Q: What surface of the target does this nanobody cover?

A: The target is a DUF3887 domain-containing protein from an unclassified Frateuria. The nanobody covers a largely hydrophobic helical patch, the neighbouring C-terminal strand and the loop leading into it. Every structure and outcome here is predicted, with no binding measured.

Q: The target sequence is MPRLPALLLACLACGAGHASSLAAPCAGKASRLSETLAAHDYRGANAQLGVTMRIMFSPEQLQSNWESLTAAYGAYRSHAEAAVASDDGKDVIVRVPLSFAKGTKTLQVACSADGNGDISSLAFL

The starting nanobody, numbered sequentially rather than by an antibody scheme, is QVQLQESGGGLVQAGSSLRLACAATGSTSNIAIMGWYRQAPGKQRGMVAIILRDGKIYYADSVKGRFTISRDNAKNTVYLQMNSLKPEDTATYYCHALARMKDSRYYGYRAYWGQGTQVTVSS

Co-folded model of the target and the binder:
């Protein structure tokens, strides 16, 4: 290993310092949301959302949305690591690729600094 | 896109009243929820009152009976009537809207925030 200036730094120069304090918590919430949906824990999924989002995405609506995915794409298999798609310091967008028997869908969430970092947007792409 | 503009903040004595207004412009037909959050120094932003498109209203426990949210649909404006103000109501008050994103198979919502208006209640 010693001859790898692999710390090359190139990674260090990538501006890793631009990630906001929202990024890691938002990625965690996105992963937990996907895990609770896959476990059919729709109350737990609802609890990951900000207050107004919890009203719009009732446990019953989350169940209906999830069942529409499994009806269309077959049984859920796994999710990939949550990835930050965008981070402008006010909003963080995170994507979680979901694998089903017949295809993939991506869970996208946004977390907003103005909303205490809570999930403020939810979509399946 | 939705833009939110607050007005009506100020400095008042404890026991006084204030009325806040928030006008929404832009893609307002997609707004499902409008309302008010507040943030005091050193605290997280918390919900105060929200009103849904169907007229259902939710309040934080700390303001029930003192604050009233109302809406003028013709103007796309929500109001917060704040009565019996206390020093602990001192905060920046932010207008909030939750608007539907367009997706024909699945739905999502996006939050919008105003820049805030200061309310200071002196004892």
């Amino acid at each position: 290993m010693p001859r790898l200036p692999a710390l090359l730094l190139a990674c260090l120069a990538c501006g890793a310092g631009h990630a906001s304090s929202l990024a890691a918590p938002c990625a965690g919430k996105a992963s937990r949301l996907s895990e609770t949906l896959a476990a059919h824990d729709y109350r737990g999924a609802n609890a990951q959302l900000g207050v107004t989002m919890r009203i719009m995405f009732s446990p019953e609506q989350l169940q209906s949305n999830w069942e529409s995915l499994t009806a269309a794409y077959g049984a859920y298999r796994s999710h990939a690591e949550a990835a930050v798609a965008s981070d402008d310091g006010k909003d963080v967008i995170v994507r979680v690729p979901l694998s089903f028997a017949k295809g993939t869908k991506t869970l996208q969430v946004a977390c907003s600094a103005d909303g205490n970092g809570d999930i403020s947007s939810l979509a399946f792409l | 896109q939705v833009q939110l503009q607050e007005s009506g903040g100020g400095l008042v004595q404890a026991g006084s009243s204030l009325r806040l207004a928030c006008a929404a412009t832009g893609s307002t037909s997609n707004i499902a929820i409008m309302g008010w959050y507040r943030q005091a120094p050193g605290k997280q932003r918390g919900m105060v009152a929200i009103i849904l498109r169907d007229g259902k209203i939710y309040y934080a426990d700390s303001v029930k009976g003192r604050f009233t949210i109302s809406r003028d649909n013709a103007k796309n404006t929500v109001y917060l009537q704040m009565n019996s103000l206390k020093p602990e109501d001192t905060a920046t008050y932010y207008c909030h809207a939750l608007a539907r994103m367009k997706d024909s198979r699945y739905y999502g919502y996006r939050a919008y925030w105003g820049q805030g208006t200061q309310v200071t209640v002196s004892s």

What does Gly108Phe, in CDR3, do to predicted affinity?

A: Nothing meaningful. Glycine grazes the target's Phe57 and Leu122, while phenylalanine packs against both and Ala123. Binder Arg110 loses its salt bridge to target Asp91, perhaps cancelling the gain. The starting sequence remains the working design.

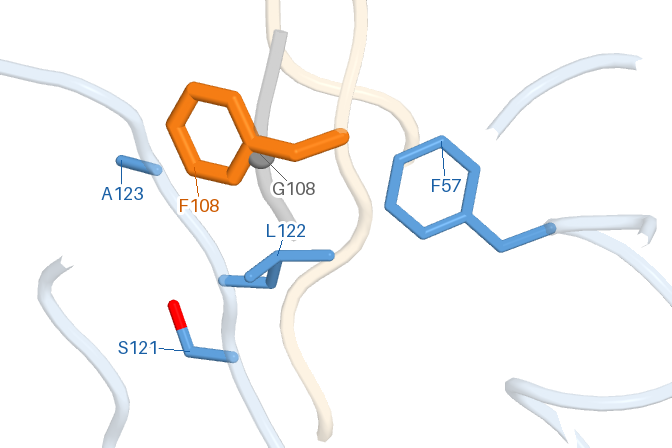
Gly108Phe near target Phe57, Leu122 and Ala123, with the old side chain gray, the new orange and target residues blue. These views use one predicted model apiece and draw its polar contacts as dashes; the discussion ignores those that don't recur across predictions.

Q: Would Tyr58Phe, in CDR2, make predicted binding weaker or stronger?

A: Probably neither, so it is set aside. Both rings rest on target Ile55, suggesting that the hydroxyl adds little.

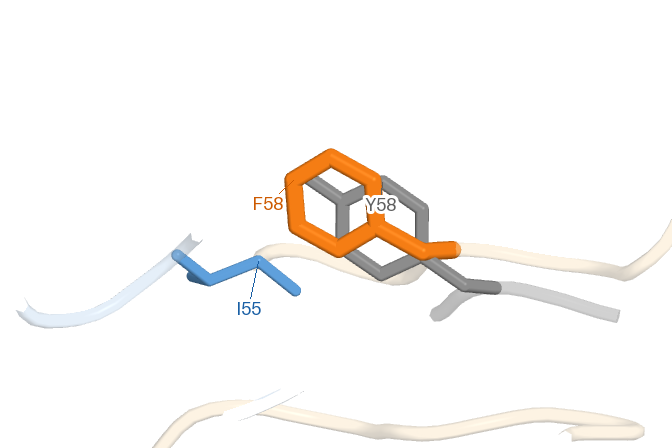
Tyr58Phe beside target Ile55.

Q: Would you expect Tyr107Asp with Gly108Ile, in CDR3, to help engagement?

A: No, the pair should hinder it. Both original residues brush target Leu122, and the candidate cannot be placed reliably. A charge near hydrophobic surface or a branched residue replacing flexible glycine could be responsible.

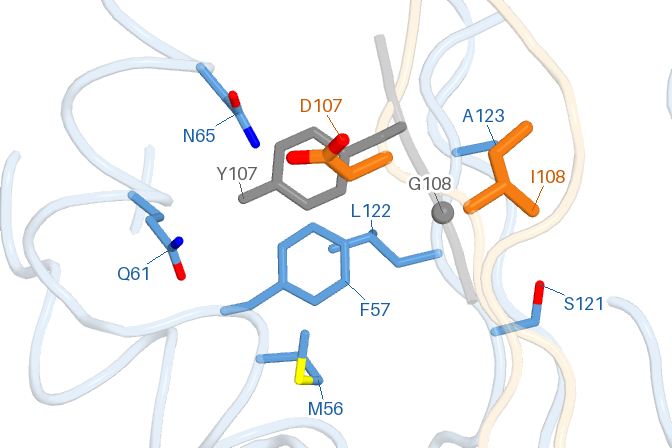
Tyr107Asp and Gly108Ile with target Phe57, Leu122 and Ala123.

Q: Does Ile50Arg, in CDR2, outperform the working design?

A: No, it is predicted to underperform. Isoleucine sits against target Thr52, whereas arginine yields no dependable binding position. A long, charged side chain probably fits poorly against this helix.

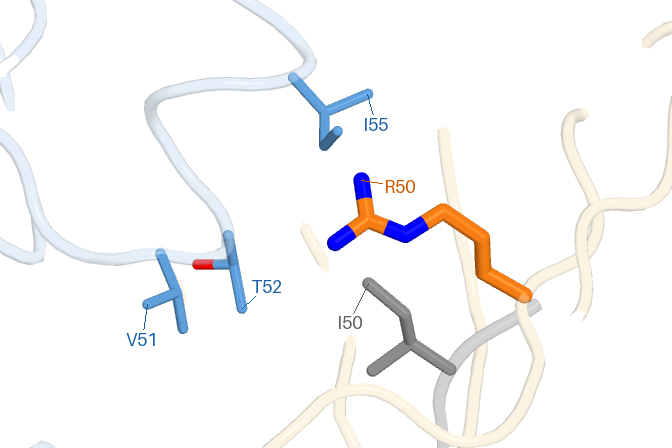
Ile50Arg near target Val51, Thr52 and Ile55.

Q: What do Tyr106Arg and Gly108Leu, in CDR3, do to computed affinity?

A: Predicted affinity holds steady, so neither is kept. Tyr106 has no stable contact, while arginine reaches target Phe124 but approaches the similarly charged Lys105. Leucine lies against target Ala123. Added packing and repulsion may offset each other.

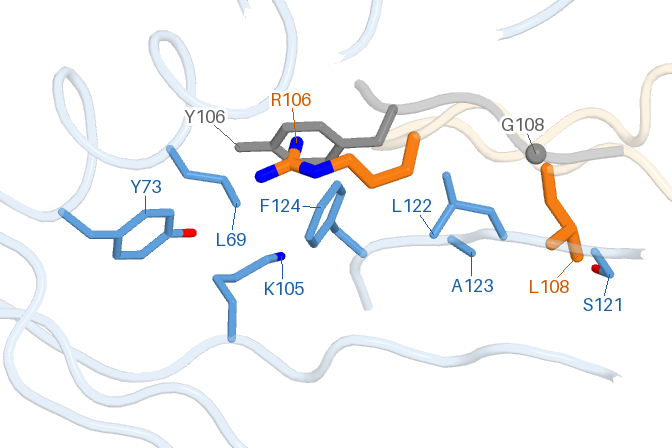
Tyr106Arg and Gly108Leu with target Lys105, Ala123 and Phe124.

Q: Is the Met101His variant, changed in CDR3, expected to bind more weakly or more strongly?

A: Most likely about equally, and methionine stays. Neither side chain touches the target consistently.

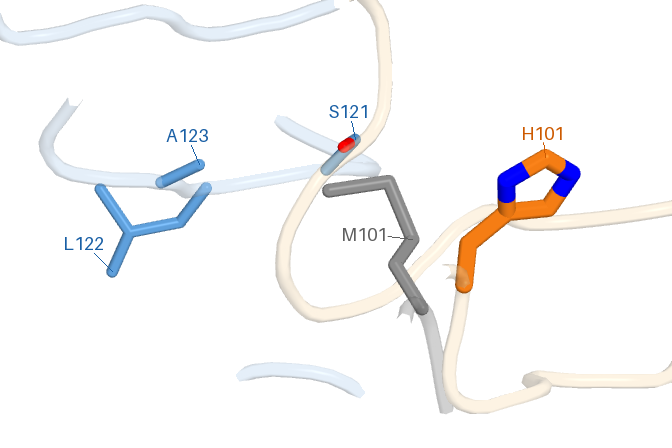
Met101His with target Ser121, Leu122 and Ala123.

Q: Would you expect Met101Ile to help?

A: Yes, it should, and it joins the working design. Isoleucine only skims target Ser121, where methionine has no lasting contact. That hardly explains the gain, though a branched side chain might steady the loop.

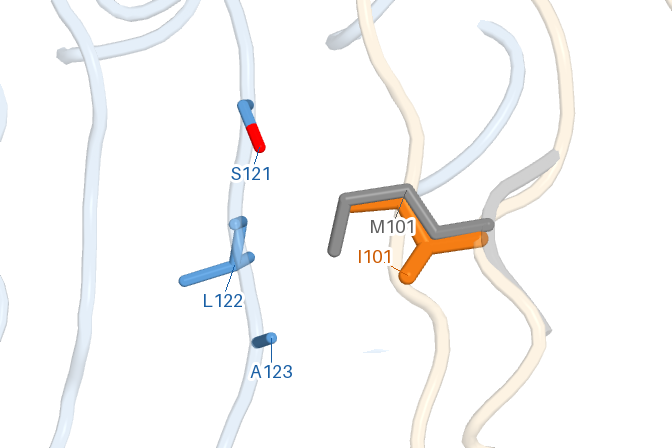
Met101Ile with target Ser121, Leu122 and Ala123.

Q: Does His96Tyr, at the base of CDR3, outperform that design?

A: Yes, in the prediction, and it is carried forward. Histidine hydrogen-bonds to target Thr52. Tyrosine only packs there, and the binder's framework Tyr37 supplies a hydrogen bond instead. Some neighbouring packing disappears, so the reason for the gain is unclear.

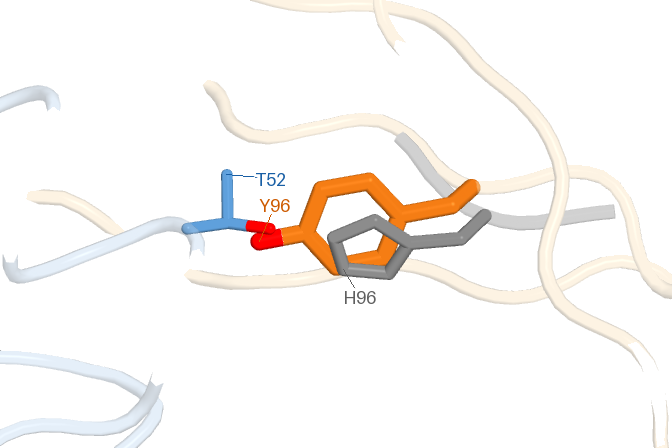
His96Tyr beside target Thr52.

Q: What does Leu98Phe, in CDR3, do to modelled affinity?

A: It lowers predicted affinity. Both residues contact target Met53 and Met56, but framework Arg45 loses its hydrogen bond to the backbone of target Asp114. The larger ring may nudge the binder out of position.

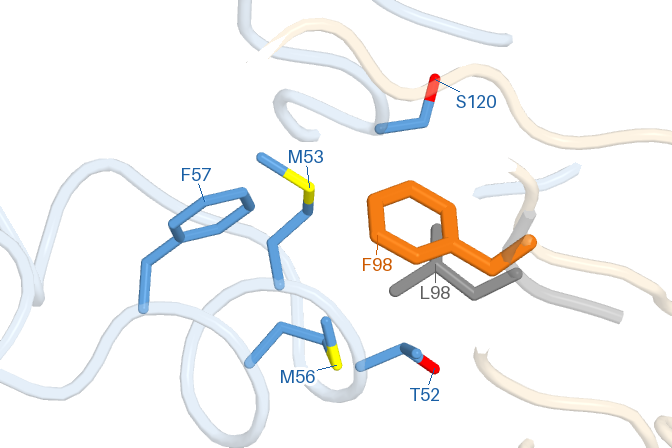
Leu98Phe among target Thr52, Met53 and Met56.

Q: Would Leu52Pro, in CDR2, with Gly108Tyr make predicted binding weaker or stronger?

A: Weaker, most likely. Proline gives up leucine's contact with target Ile55, and tyrosine, like glycine, only grazes the strand. Binder Tyr109 also loses its backbone pairing with target Leu122. Either substitution could be at fault.

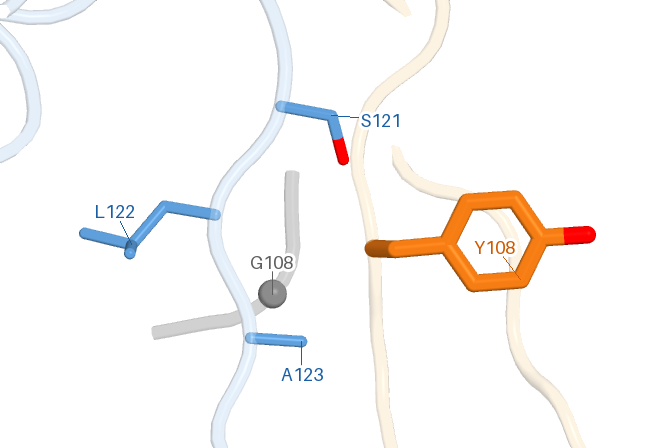
Gly108Tyr near target Ser121, Leu122 and Ala123.

Q: Would you expect Tyr96His with Tyr107Asn to help?

A: No, they should hinder engagement. Histidine takes back the hydrogen bond to target Thr52 from binder Tyr37. Tyr107 in the working design packs against target Phe57, Asn65 and Phe124, while asparagine merely brushes Leu122 and Ala123. Losing the ring plausibly hurts, but the candidate also undoes an earlier gain.

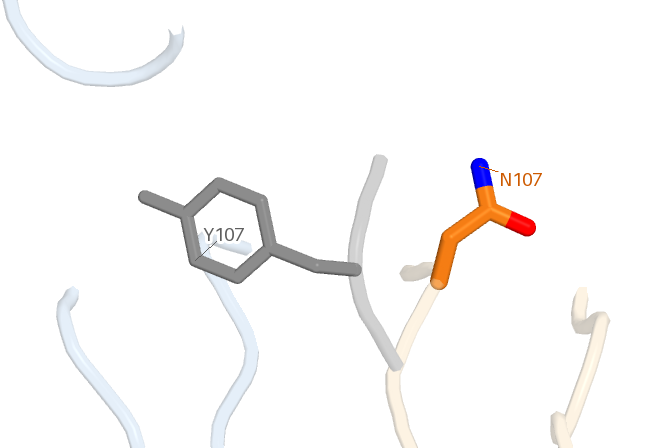
Tyr107Asn, with the old binder overlaid on the new pose and no target residue close enough to draw.

Q: Does Tyr58Phe with Ala111Arg, in CDR3, outperform the working design?

A: No, it is expected to underperform. Position 58 still touches target Ile55. Arginine gains a salt bridge to target Asp114 and a hydrogen bond to Ser112, but lacks alanine's backbone pairing with Ser120. Binder Arg45 also loses its hydrogen bond to that aspartate's backbone. Since Tyr58Phe alone is neutral earlier, arginine is the likelier cause.

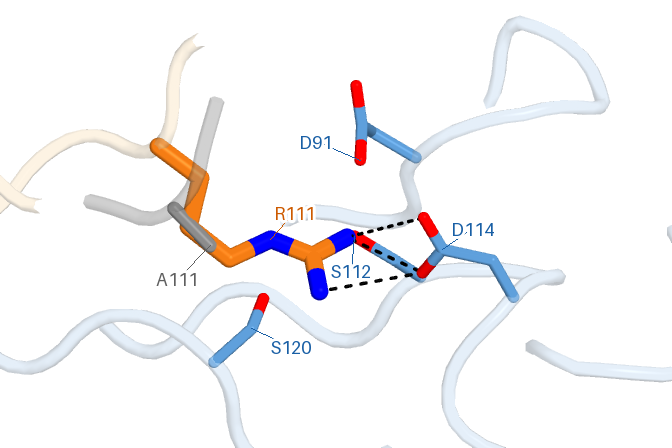
Ala111Arg with target Ser112, Asp114 and Ser120.

Q: What do Tyr96His and Arg110His, in CDR3, do to computed affinity?

A: They raise predicted affinity, and both are kept. His96 again hydrogen-bonds to target Thr52. Arg110 by now only grazes target Ser120 and Ser121, while histidine packs against Ser121 and hydrogen-bonds to it. Arg110His alone separates this candidate from the earlier Met101Ile design, so it appears to supply the gain, perhaps because the compact ring suits the small serine.

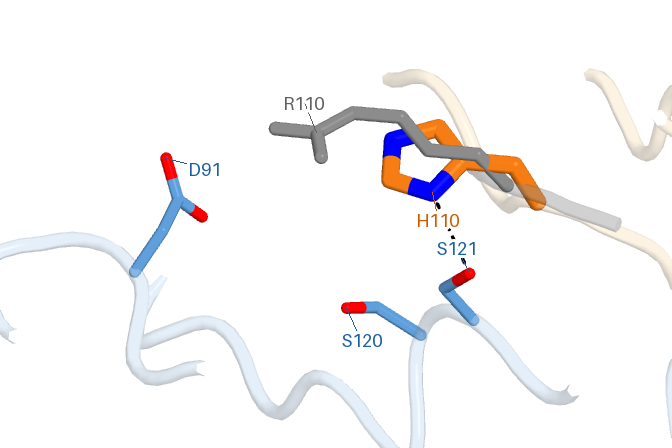
Arg110His with target Asp91, Ser120 and Ser121.

Q: Would Ile33Phe, in CDR1, make modelled binding weaker or stronger?

A: Much weaker, according to the prediction. Isoleucine nestles among target Thr52, Ile55 and Met56, and with phenylalanine no reliable arrangement emerges. The site probably has no room for the ring.

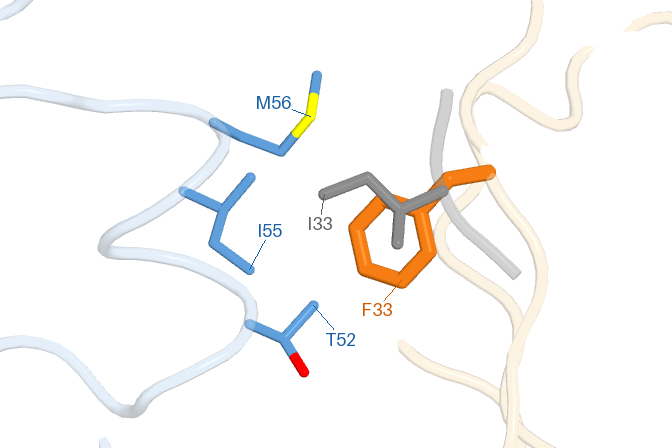
Ile33Phe among target Thr52, Ile55 and Met56.

Q: Would you expect Tyr106Gly with Ala111Ile to help?

A: Yes, they should, and both enter the working design. Isoleucine keeps alanine's backbone pairing with target Ser120 and adds hydrophobic contact with Met53. Glycine surrenders most of the packing that Tyr106 now makes with target Phe124 and Leu125, but may let the loop relax. Binder Tyr37 regains its hydrogen bond to target Thr52. The two contributions cannot be separated.

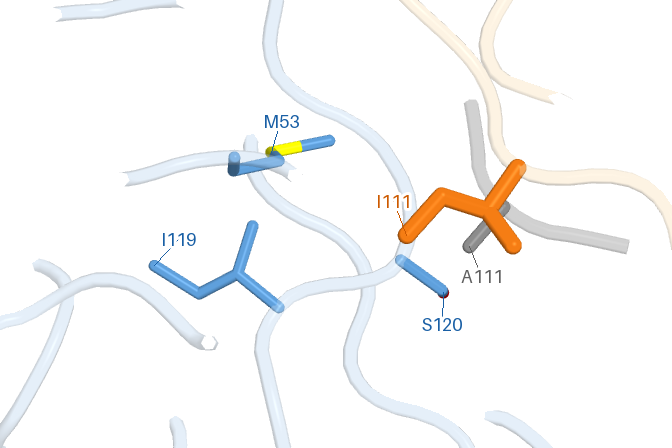
Ala111Ile with target Met53, Ile119 and Ser120.

Q: Does Tyr58Asn outperform that design?

A: No, they are predicted to perform alike, so tyrosine stays. Asparagine still touches target Ile55, suggesting that no ring is needed here.

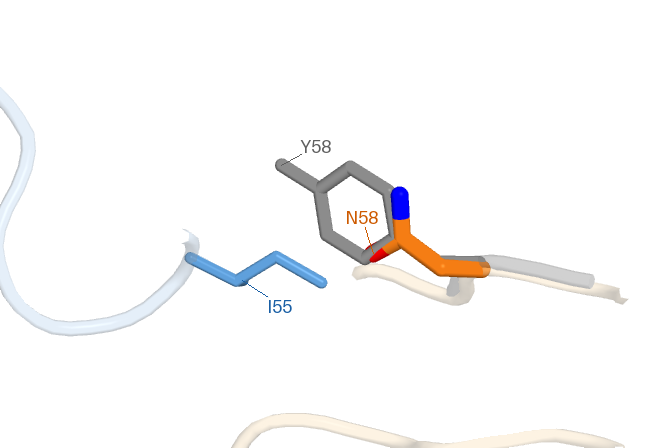
Tyr58Asn beside target Ile55.

Q: Which design is best overall?

A: The one carrying Met101Ile, Tyr106Gly, Arg110His and Ala111Ile, with His96 restored. Its interface is modelled confidently, and it is predicted to bind far better than the start.

Its sequence is QVQLQESGGGLVQAGSSLRLACAATGSTSNIAIMGWYRQAPGKQRGMVAIILRDGKIYYADSVKGRFTISRDNAKNTVYLQMNSLKPEDTATYYCHALARIKDSRGYGYHIYWGQGTQVTVSS

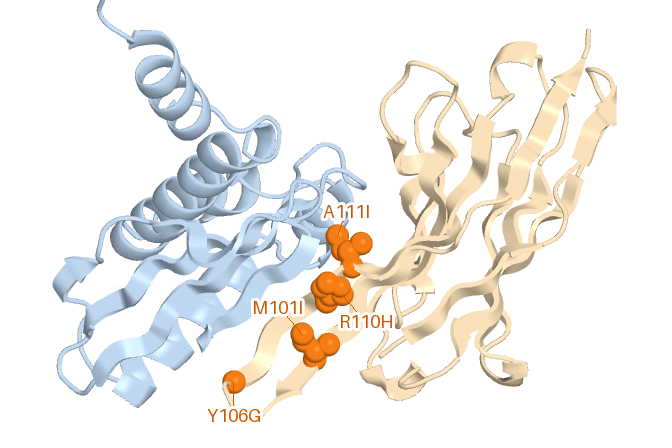
The final complex, with the target pale blue, the binder pale orange and side chains that differ from the start as orange spheres.

Q: What does this target want from a binder?

A: The predictions favor aliphatic side chains against the target's helical patch of Thr52, Met53, Ile55 and Met56, supplied by binder Ile33, Ile50, Leu52, Leu98 and Ile111. They also favor a hydrogen-bond partner for target Thr52, such as binder His96 or Tyr37.

Along the strand, the favored design pairs the backbones of binder Tyr107, Tyr109 and Ile111 with target Phe124, Leu122 and Ser120. Binder Tyr109 also covers target Met56 and Phe57, His110 rests on target Ser121, and Arg45 forms a salt bridge with target Asp114. Isoleucine is preferred at binder position 101 despite little contact, while position 58 is tolerant.

The predictions disfavor phenylalanine at binder positions 33 and 98, arginine at 50 and probably 111, and possibly small polar replacements for Tyr107. Extra bulk at 108 shows no benefit, and a new salt bridge seems a poor trade for backbone pairing with the strand.